Client: My target is a DUF86 domain-containing protein from Candidatus Magasanikbacteria: MKKVRMVSVLLQDILVSCELIYDYINGLDYKDFLGSIKAQDCVNRRIEIIGEIVKSLPTMLRTEHPEIPWKSISGMRDILIHEYYHVDLALSWNVCQVEIPKLERLIKKIQKKIDSDNK

My starting design is a 67-residue minibinder: GPLYEEARRLLSLFKQAGNDYSAKSKHAILLHVVYQQIGDKEKAEEAWQMYEEAKERAQEDARAIDQ

Structure prediction before any mutation:
Amino acid sequence: MKKVRMVSVLLQDILVSCELIYDYINGLDYKDFLGSIKAQDCVNRRIEIIGEIVKSLPTMLRTEHPEIPWKSISGMRDILIHEYYHVDLALSWNVCQVEIPKLERLIKKIQKKIDSDNK
Amino acid sequence: GPLYEEARRLLSLFKQAGNDYSAKSKHAILLHVVYQQIGDKEKAEEAWQMYEEAKERAQEDARAIDQ
């Protein structure tokens, strides 16, 4: 019971970070993102937080959901160490456009299953 | 040089990714950055178009998860 509630809170925290990323990039295209240190810093911080949350998830949950690239998500913050030639910014942008929507949907699916199993 | 070798590597990885559009989008945006660094504006723009197409397909795949 406490572990199920703790997992649900962690999953919700991932979803909150996804929603914040959407807010930070709302109305921006790639060139806008490259020119906005604020958006870059806010996005990169949320990517780091998501990685930290994933590390806190039970190993069993991660093993049960191999469709989610847990190692890649945990390592997304490594993007932030390579500030050569806008490589880190291009990767952060692609994470926002491709990986975050996928992660959000997969996490919502897991959350719904946990909620259903507890009813 | 090393940038041209990286461009060739990224293009090969893009082609090898098949229908893994998440991987394709990553390789394409990196290829765009590498060609920008090389100074080849035409190839950088081509890589950007590859990225946009792969991105849209990856987003379509993500929407199908709700199925």

Where do they meet?

Consultant: Binder helices 2 and 3 lie against a mostly helical site. From helix 2, Ser25 hydrogen bonds to target Asn94, while Lys26 and Leu30 rest on target Leu91. Helix 3 runs from target Tyr30 and Trp93 past Gln97 and Val98 to the basic Lys102 and Arg105. Nothing here is measured: structures and outcomes alike are computed predictions. Each trial is compared with the template, meaning the best design so far.

Client: The first trial is A58R, I65E and D66S. In helix 3, Ala58 touches target Val98, and Ile65 meets target Lys102, Arg105 and Leu106. Just beyond, Asp66 forms a salt bridge with that arginine. Do these substitutions damage the interface?

Consultant: Yes, binding likely suffers badly, and no reliable bound arrangement emerges. Arginine may crowd the space alanine fills, while the other changes remove a hydrophobic side chain and a charge pair. Their effects cannot be separated.

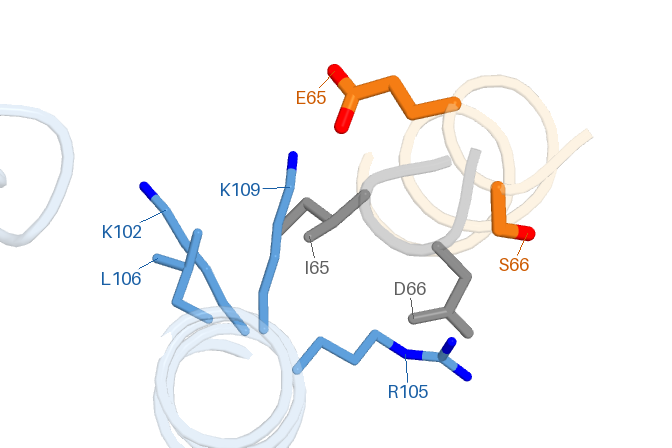
I65E and D66S are overlaid on the template's pose, with old side chains gray, new ones orange, and target Lys102, Arg105, Leu106 and Lys109 blue. Here and below, any dashes link polar atoms that lie close in one sampled model; the description keeps to bonds found in a majority of the models.

Client: Binder Ser25 hydrogen bonds to target Asn94. Would S25N be preferred over the template?

Consultant: No, the template is predicted to bind far better. Asn25 keeps that bond and reaches target Val98, but binder Ile29 and Tyr51 lose contact with target Asn94, and the tyrosine's hydrogen bond moves to target Trp93. The longer side chain seems to unsettle its neighbors' fit.

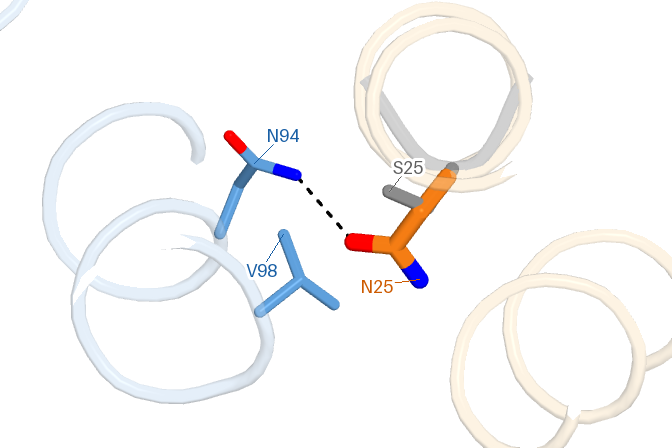
S25N is shown beside target Asn94 and Val98.

Client: Next come K15E, S22A and K55M. Lys15 in helix 1 has no steady contact, Ser22 in helix 2 grazes target Val98, Glu99 and Lys102, and Lys55 in helix 3 lies against target Gln97 and Val98. Is binding impaired?

Consultant: No, predicted binding improves, and this becomes the template. Glu15 stays off the target, Ala22 brushes its Asn94, Val98 and Glu99, and Met55 keeps the lysine's partners. An uncharged, flexible chain plausibly suits the valine better, though no substitution is isolated.

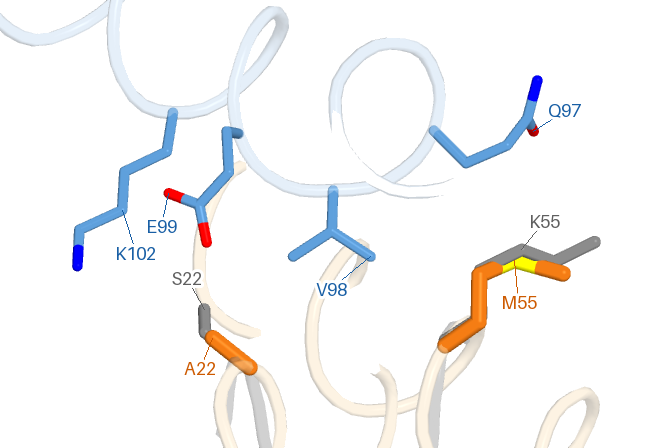
K55M and S22A appear with target Gln97, Val98, Glu99 and Lys102.

Client: Take Q37E, W48V and I65F. Gln37 in helix 2 touches target Tyr85 and hydrogen bonds to its backbone, Trp48 in helix 3 meets target Tyr30, and Ile65 now also reaches target Lys109. Does the binder stick better?

Consultant: No, it is expected to bind much worse, with no dependable placement. Valine may be too small to replace the aromatic contact, and phenylalanine may fit poorly where isoleucine sits.

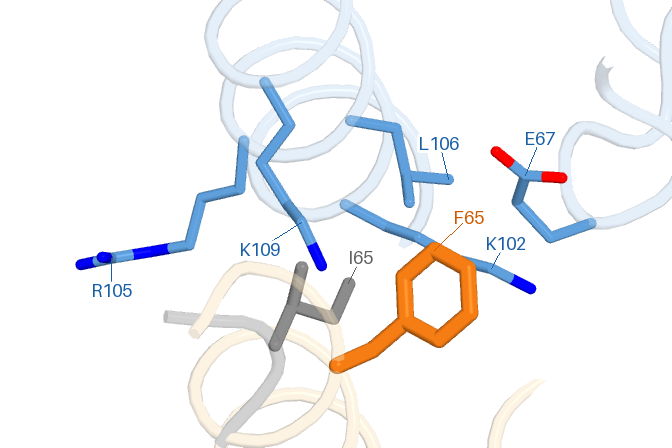
I65F is laid onto the template's pose near target Lys102, Arg105, Leu106 and Lys109.

Client: What about I29K, H32F and Y51F? In helix 2, Ile29 contacts target Tyr30, Ala90 and Asn94, and His32 skims that tyrosine. Tyr51 in helix 3 rests on target Trp93 and Asn94, hydrogen bonding to the latter. Is the interface damaged?

Consultant: Yes, binding likely suffers severely, and the new contacts are uncertain. Lysine brings charge to a largely nonpolar patch, and phenylalanine lacks tyrosine's hydrogen-bonding hydroxyl. Either could be costly.

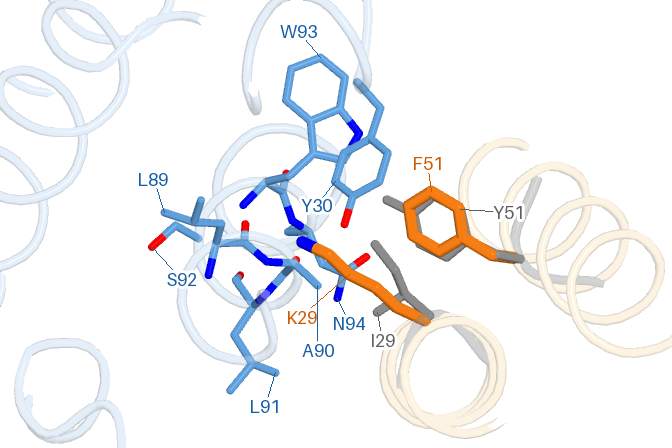
I29K and Y51F are overlaid on the template's pose by target Tyr30, Ala90, Trp93 and Asn94.

Client: Leu3 in helix 1 touches target Tyr84, Val33 in helix 2 lightly meets target Tyr30, Ala90 and the stretch from Tyr84 to Val87, and Ile65 sits by target Leu106. Would L3E, V33I and I65V be preferred?

Consultant: No, the predictions strongly favor the template, and the variant has no clear docking position. The isoleucine and valine swaps look mild, but could spoil a close fit, as could a charge replacing leucine.

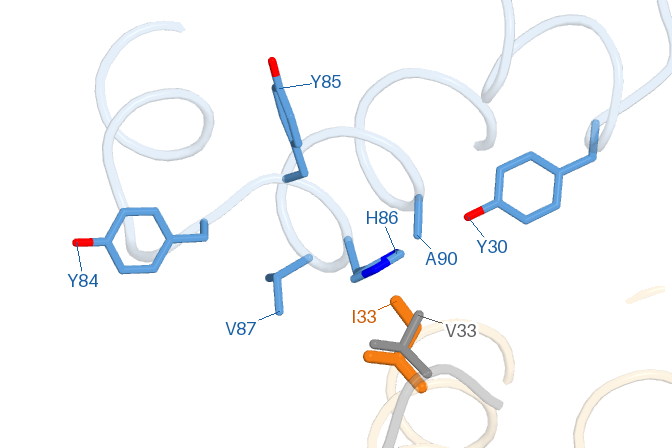
V33I is shown with target Tyr30, Tyr84, Tyr85, His86, Val87 and Ala90.

Client: Glu6 in helix 1 lies against target Tyr84, while binder Ile29 and Tyr51 share target Asn94. Do E6H, I29S and Y51F impair binding?

Consultant: Yes, modelled binding is greatly impaired, leaving no trustworthy complex. Serine offers little nonpolar surface, so lost packing at binder position 29 is plausible, but the other substitutions may contribute.

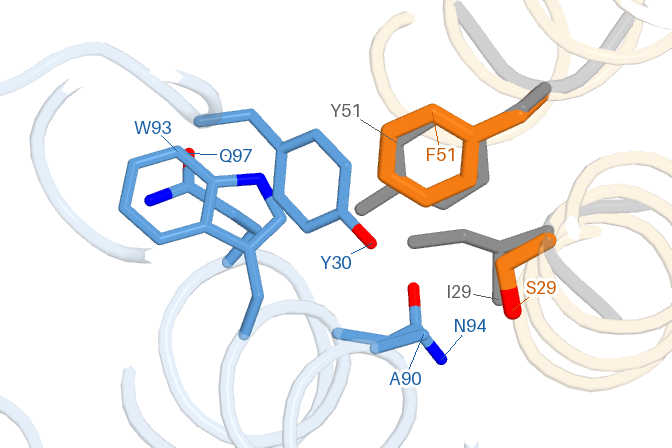
I29S and Y51F are laid onto the template's pose beside target Tyr30, Ala90, Trp93 and Asn94.

Client: Consider A22R, K26Q and Q59Y. Ala22 grazes the area around target Val98, Lys26 rests on target Leu91, and Gln59 in helix 3 hydrogen bonds to target Gln97, including its backbone. Does this stick better?

Consultant: No, predicted binding is far worse, and its geometry is unresolved. Tyrosine probably cannot reproduce the glutamine's hydrogen bonds, and arginine may be too bulky.

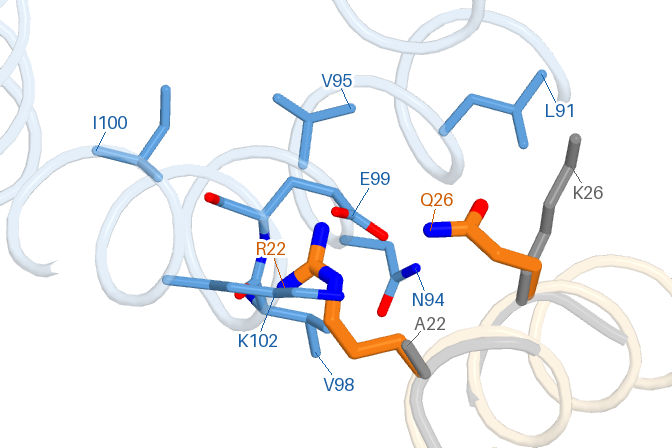
K26Q and A22R are overlaid on the template's pose near target Leu91, Asn94, Val98 and Glu99.

Client: K26R, Y51F and Q59L replace the residues meeting target Leu91, Trp93 with Asn94, and Gln97, respectively. Do they damage the interface?

Consultant: Yes, binding likely falls sharply, with no credible pose to inspect. Phenylalanine and leucine cannot form side-chain hydrogen bonds, which may leave the target's amides unsatisfied.

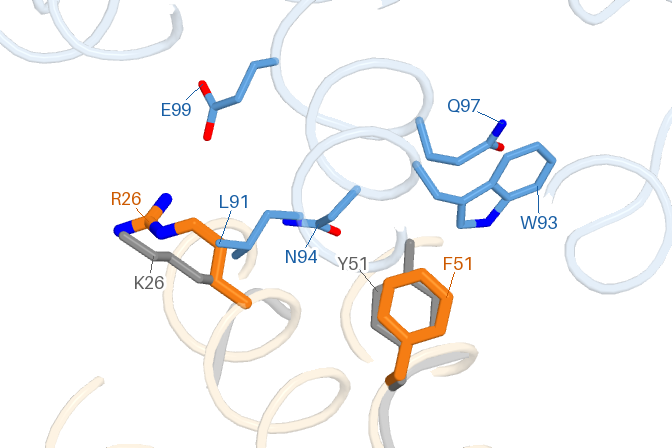
K26R and Y51F are laid onto the template's pose with target Leu91, Trp93 and Asn94.

Client: Ala22 brushes target Val98, Arg63 in helix 3 leans on target Arg105, and Ile65 touches that arginine and its neighbors. Would A22P, R63E and I65A be preferred?

Consultant: No, the template is expected to bind far better, and the variant cannot be placed reliably. Proline may disturb helix 2, and alanine gives up most of isoleucine's packing surface. Any attraction between glutamate and the basic patch seems insufficient to compensate.

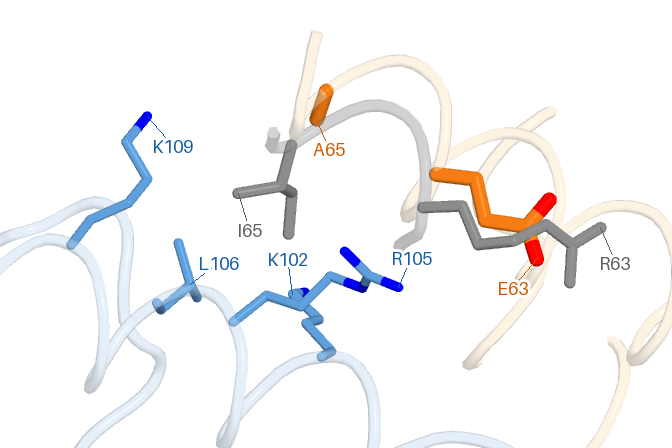
I65A and R63E are overlaid on the template's pose by target Lys102, Arg105, Leu106 and Lys109.

Client: Now Q37E comes alone, replacing the glutamine that touches target Tyr85 and bonds to its backbone. Does it impair binding?

Consultant: No, predicted binding is about the same, and the template stays. Glu37 has no steady contact, so the glutamine's bond looks dispensable. That shifts suspicion toward W48V or I65F in the earlier combination.

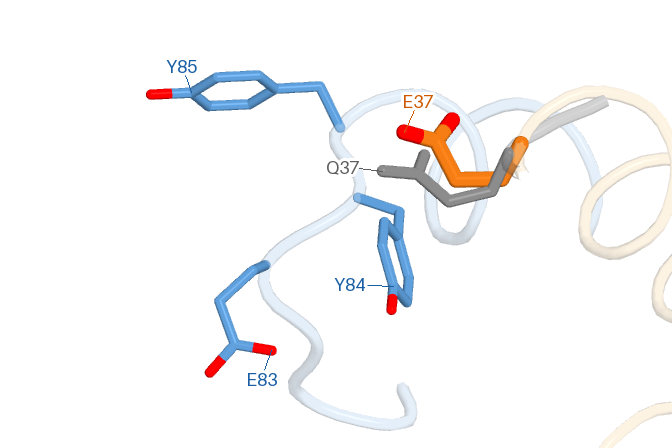
Q37E appears beside target Glu83, Tyr84 and Tyr85.

Client: How about G1S, Y4E and Q37K? The binder's terminal Gly1 and helix 1 Tyr4 have no steady contacts, while Gln37 meets target Tyr85. Does it stick better?

Consultant: Yes, computed binding improves, and all three enter the template. None of the new residues holds a steady contact here, so contacts do not explain the gain. Lysine might favor the nearby target Glu83, but that is speculation.

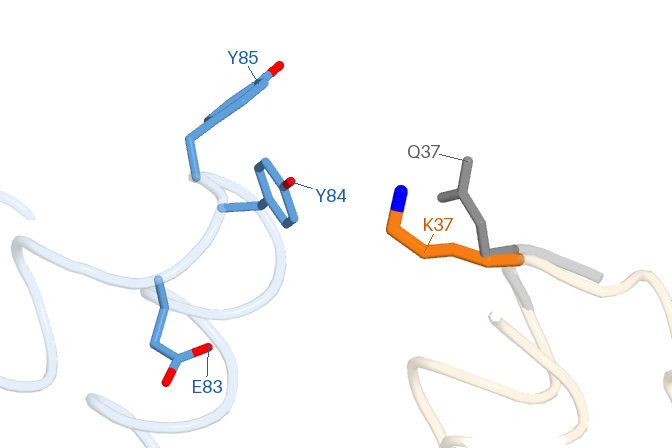
Q37K is shown with target Glu83, Tyr84 and Tyr85.

Client: Lys26 contacts target Leu91, Ile29 meets target Tyr30, Ala90 and Asn94, and Trp48 shares that tyrosine. Do K26I, I29M and W48K damage the interface?

Consultant: Yes, binding likely suffers heavily, and no convincing complex results. Trading a broad aromatic ring for a charged chain may undo the packing at target Tyr30, though the reshaped helix 2 residues could matter too.

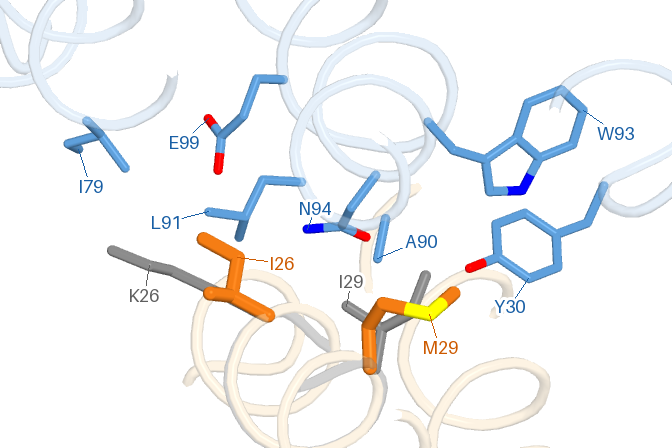
K26I and I29M are laid onto the template's pose near target Tyr30, Ala90, Leu91 and Asn94.

Client: Val34 in helix 2 has no lasting contact with the target. Would V34T be preferred?

Consultant: Yes, it is predicted to bind better and becomes the template. Thr34 also stays off the target, and binder Ile65 stops packing against target Lys109, so contacts leave the gain unexplained. Threonine keeps valine's branched shape but is more polar, perhaps acting within the binder.

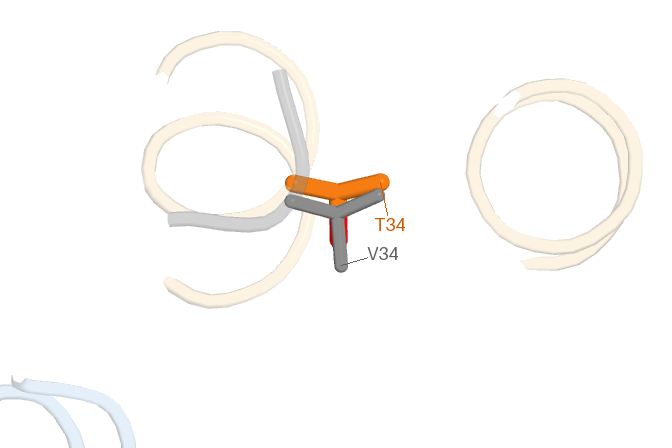
V34T is shown with no target residue close enough to draw.

Client: Ser25 bonds to target Asn94, Gln59 bonds to target Gln97, and Asp66 now only skims target Lys109 and Lys112. Do S25A, Q59E and D66E impair binding?

Consultant: Yes, predicted binding drops steeply, without a settled pose. Alanine lacks serine's hydroxyl, and glutamate cannot donate a side-chain hydrogen bond as glutamine does. Lost polar pairing is a reasonable guess.

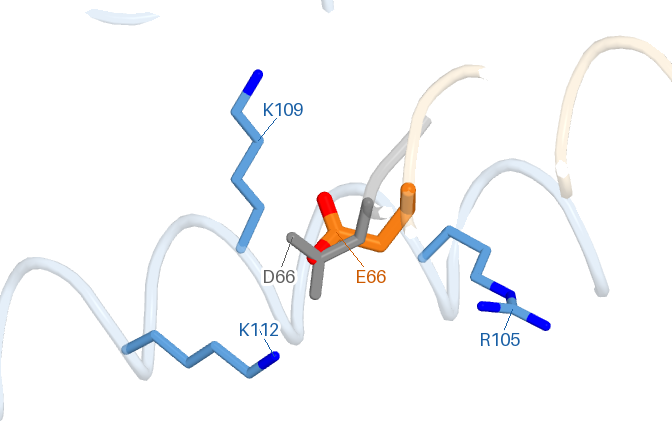
D66E is overlaid on the template's pose beside target Arg105, Lys109 and Lys112.

Client: Along helix 3, Tyr51 meets target Trp93 and Asn94, Ala58 touches target Val98, and Ala62 lies against target Pro101 and Lys102. Do Y51F, A58S and A62H make the binder stick better?

Consultant: No, binding is expected to be much worse, and the contacts cannot be trusted. Histidine may crowd a close approach, and serine may suit the valine poorly. Every variant carrying Y51F fares badly, though it never appears alone.

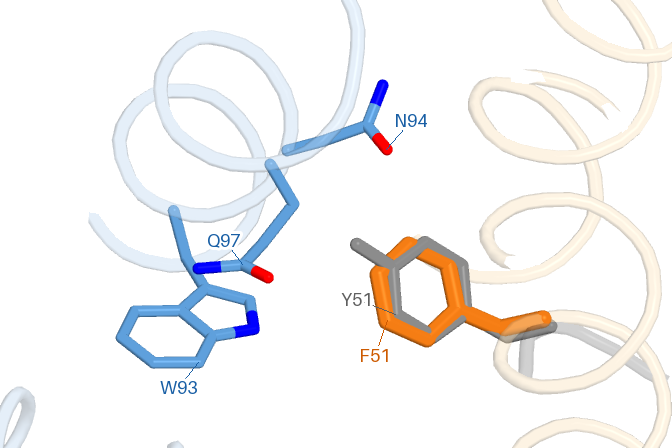
Y51F is laid onto the template's pose with target Trp93, Asn94 and Gln97.

Client: Ala22 grazes target Val98 and Glu99, Met55 rests on target Gln97 and Val98, and Ala62 meets target Pro101 and Lys102. Do A22S, M55R and A62D damage the interface?

Consultant: Yes, binding likely suffers. Ser22 still makes only glancing contacts, and Arg55 keeps methionine's partners. Asp62 touches target Lys102 and Arg105, adding a salt bridge and a backbone hydrogen bond with the arginine. However, binder Ala58 loses target Val98, and Ile65 loses target Lys102 and Leu106. The new charge pair apparently does not repay the lost packing.

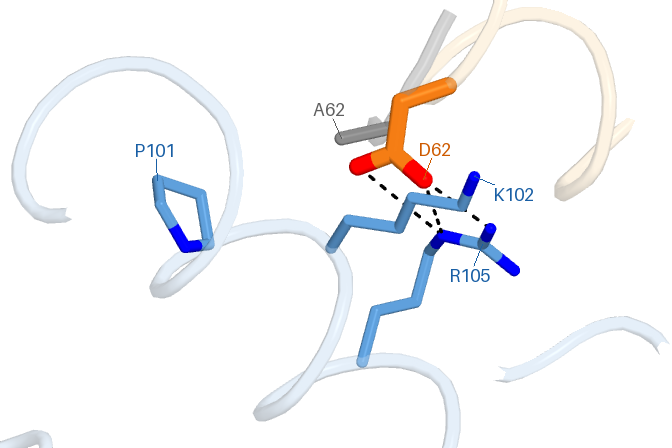
A62D appears with target Pro101, Lys102 and Arg105.

Client: Which design is best overall?

Consultant: The one carrying G1S, Y4E, K15E, S22A, V34T, Q37K and K55M. It has a confidently modelled interface and is predicted to bind far better than the start: SPLEEEARRLLSLFEQAGNDYAAKSKHAILLHVTYQKIGDKEKAEEAWQMYEEAMERAQEDARAIDQ

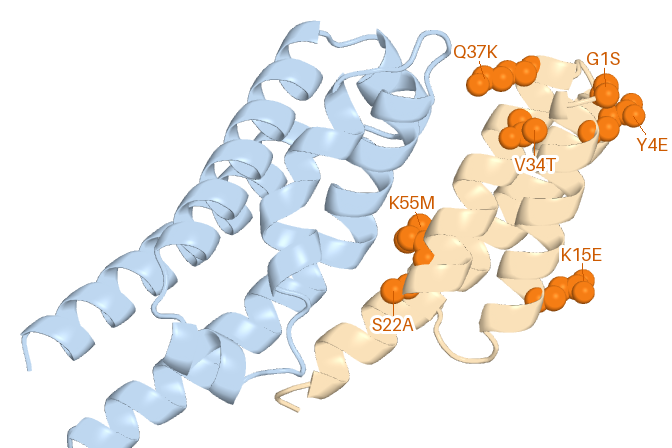
The whole final complex shows the target in pale blue, the binder in pale orange, and side chains that differ from the start as orange spheres.

Client: So what does this target want from a binder?

Consultant: The predictions favor well-fitted hydrogen bonds surrounded by nonpolar packing. On the binder, that means a small Ser25 and an aromatic, hydroxyl-bearing Tyr51 at target Asn94, plus the amide of Gln59 at target Gln97. Around them, Lys26 and Leu30 cover target Leu91, Ile29 meets target Ala90, and Trp48 meets target Tyr30. Met55 and small Ala58 rest on target Val98, small Ala62 fits by target Pro101, and Ile65 lies among target Lys102, Arg105 and Leu106.

Binder position 37 tolerates either charge, although Lys37 does touch target Tyr85 in the final model. The predictions favor exploring such peripheral positions, and disfavor asparagine at position 25. Replacing binder Ile29, Trp48, Tyr51, Gln59 or Ile65, or trading helix 3 packing for charge pairs, also looks unfavorable, though that evidence comes only from combined substitutions.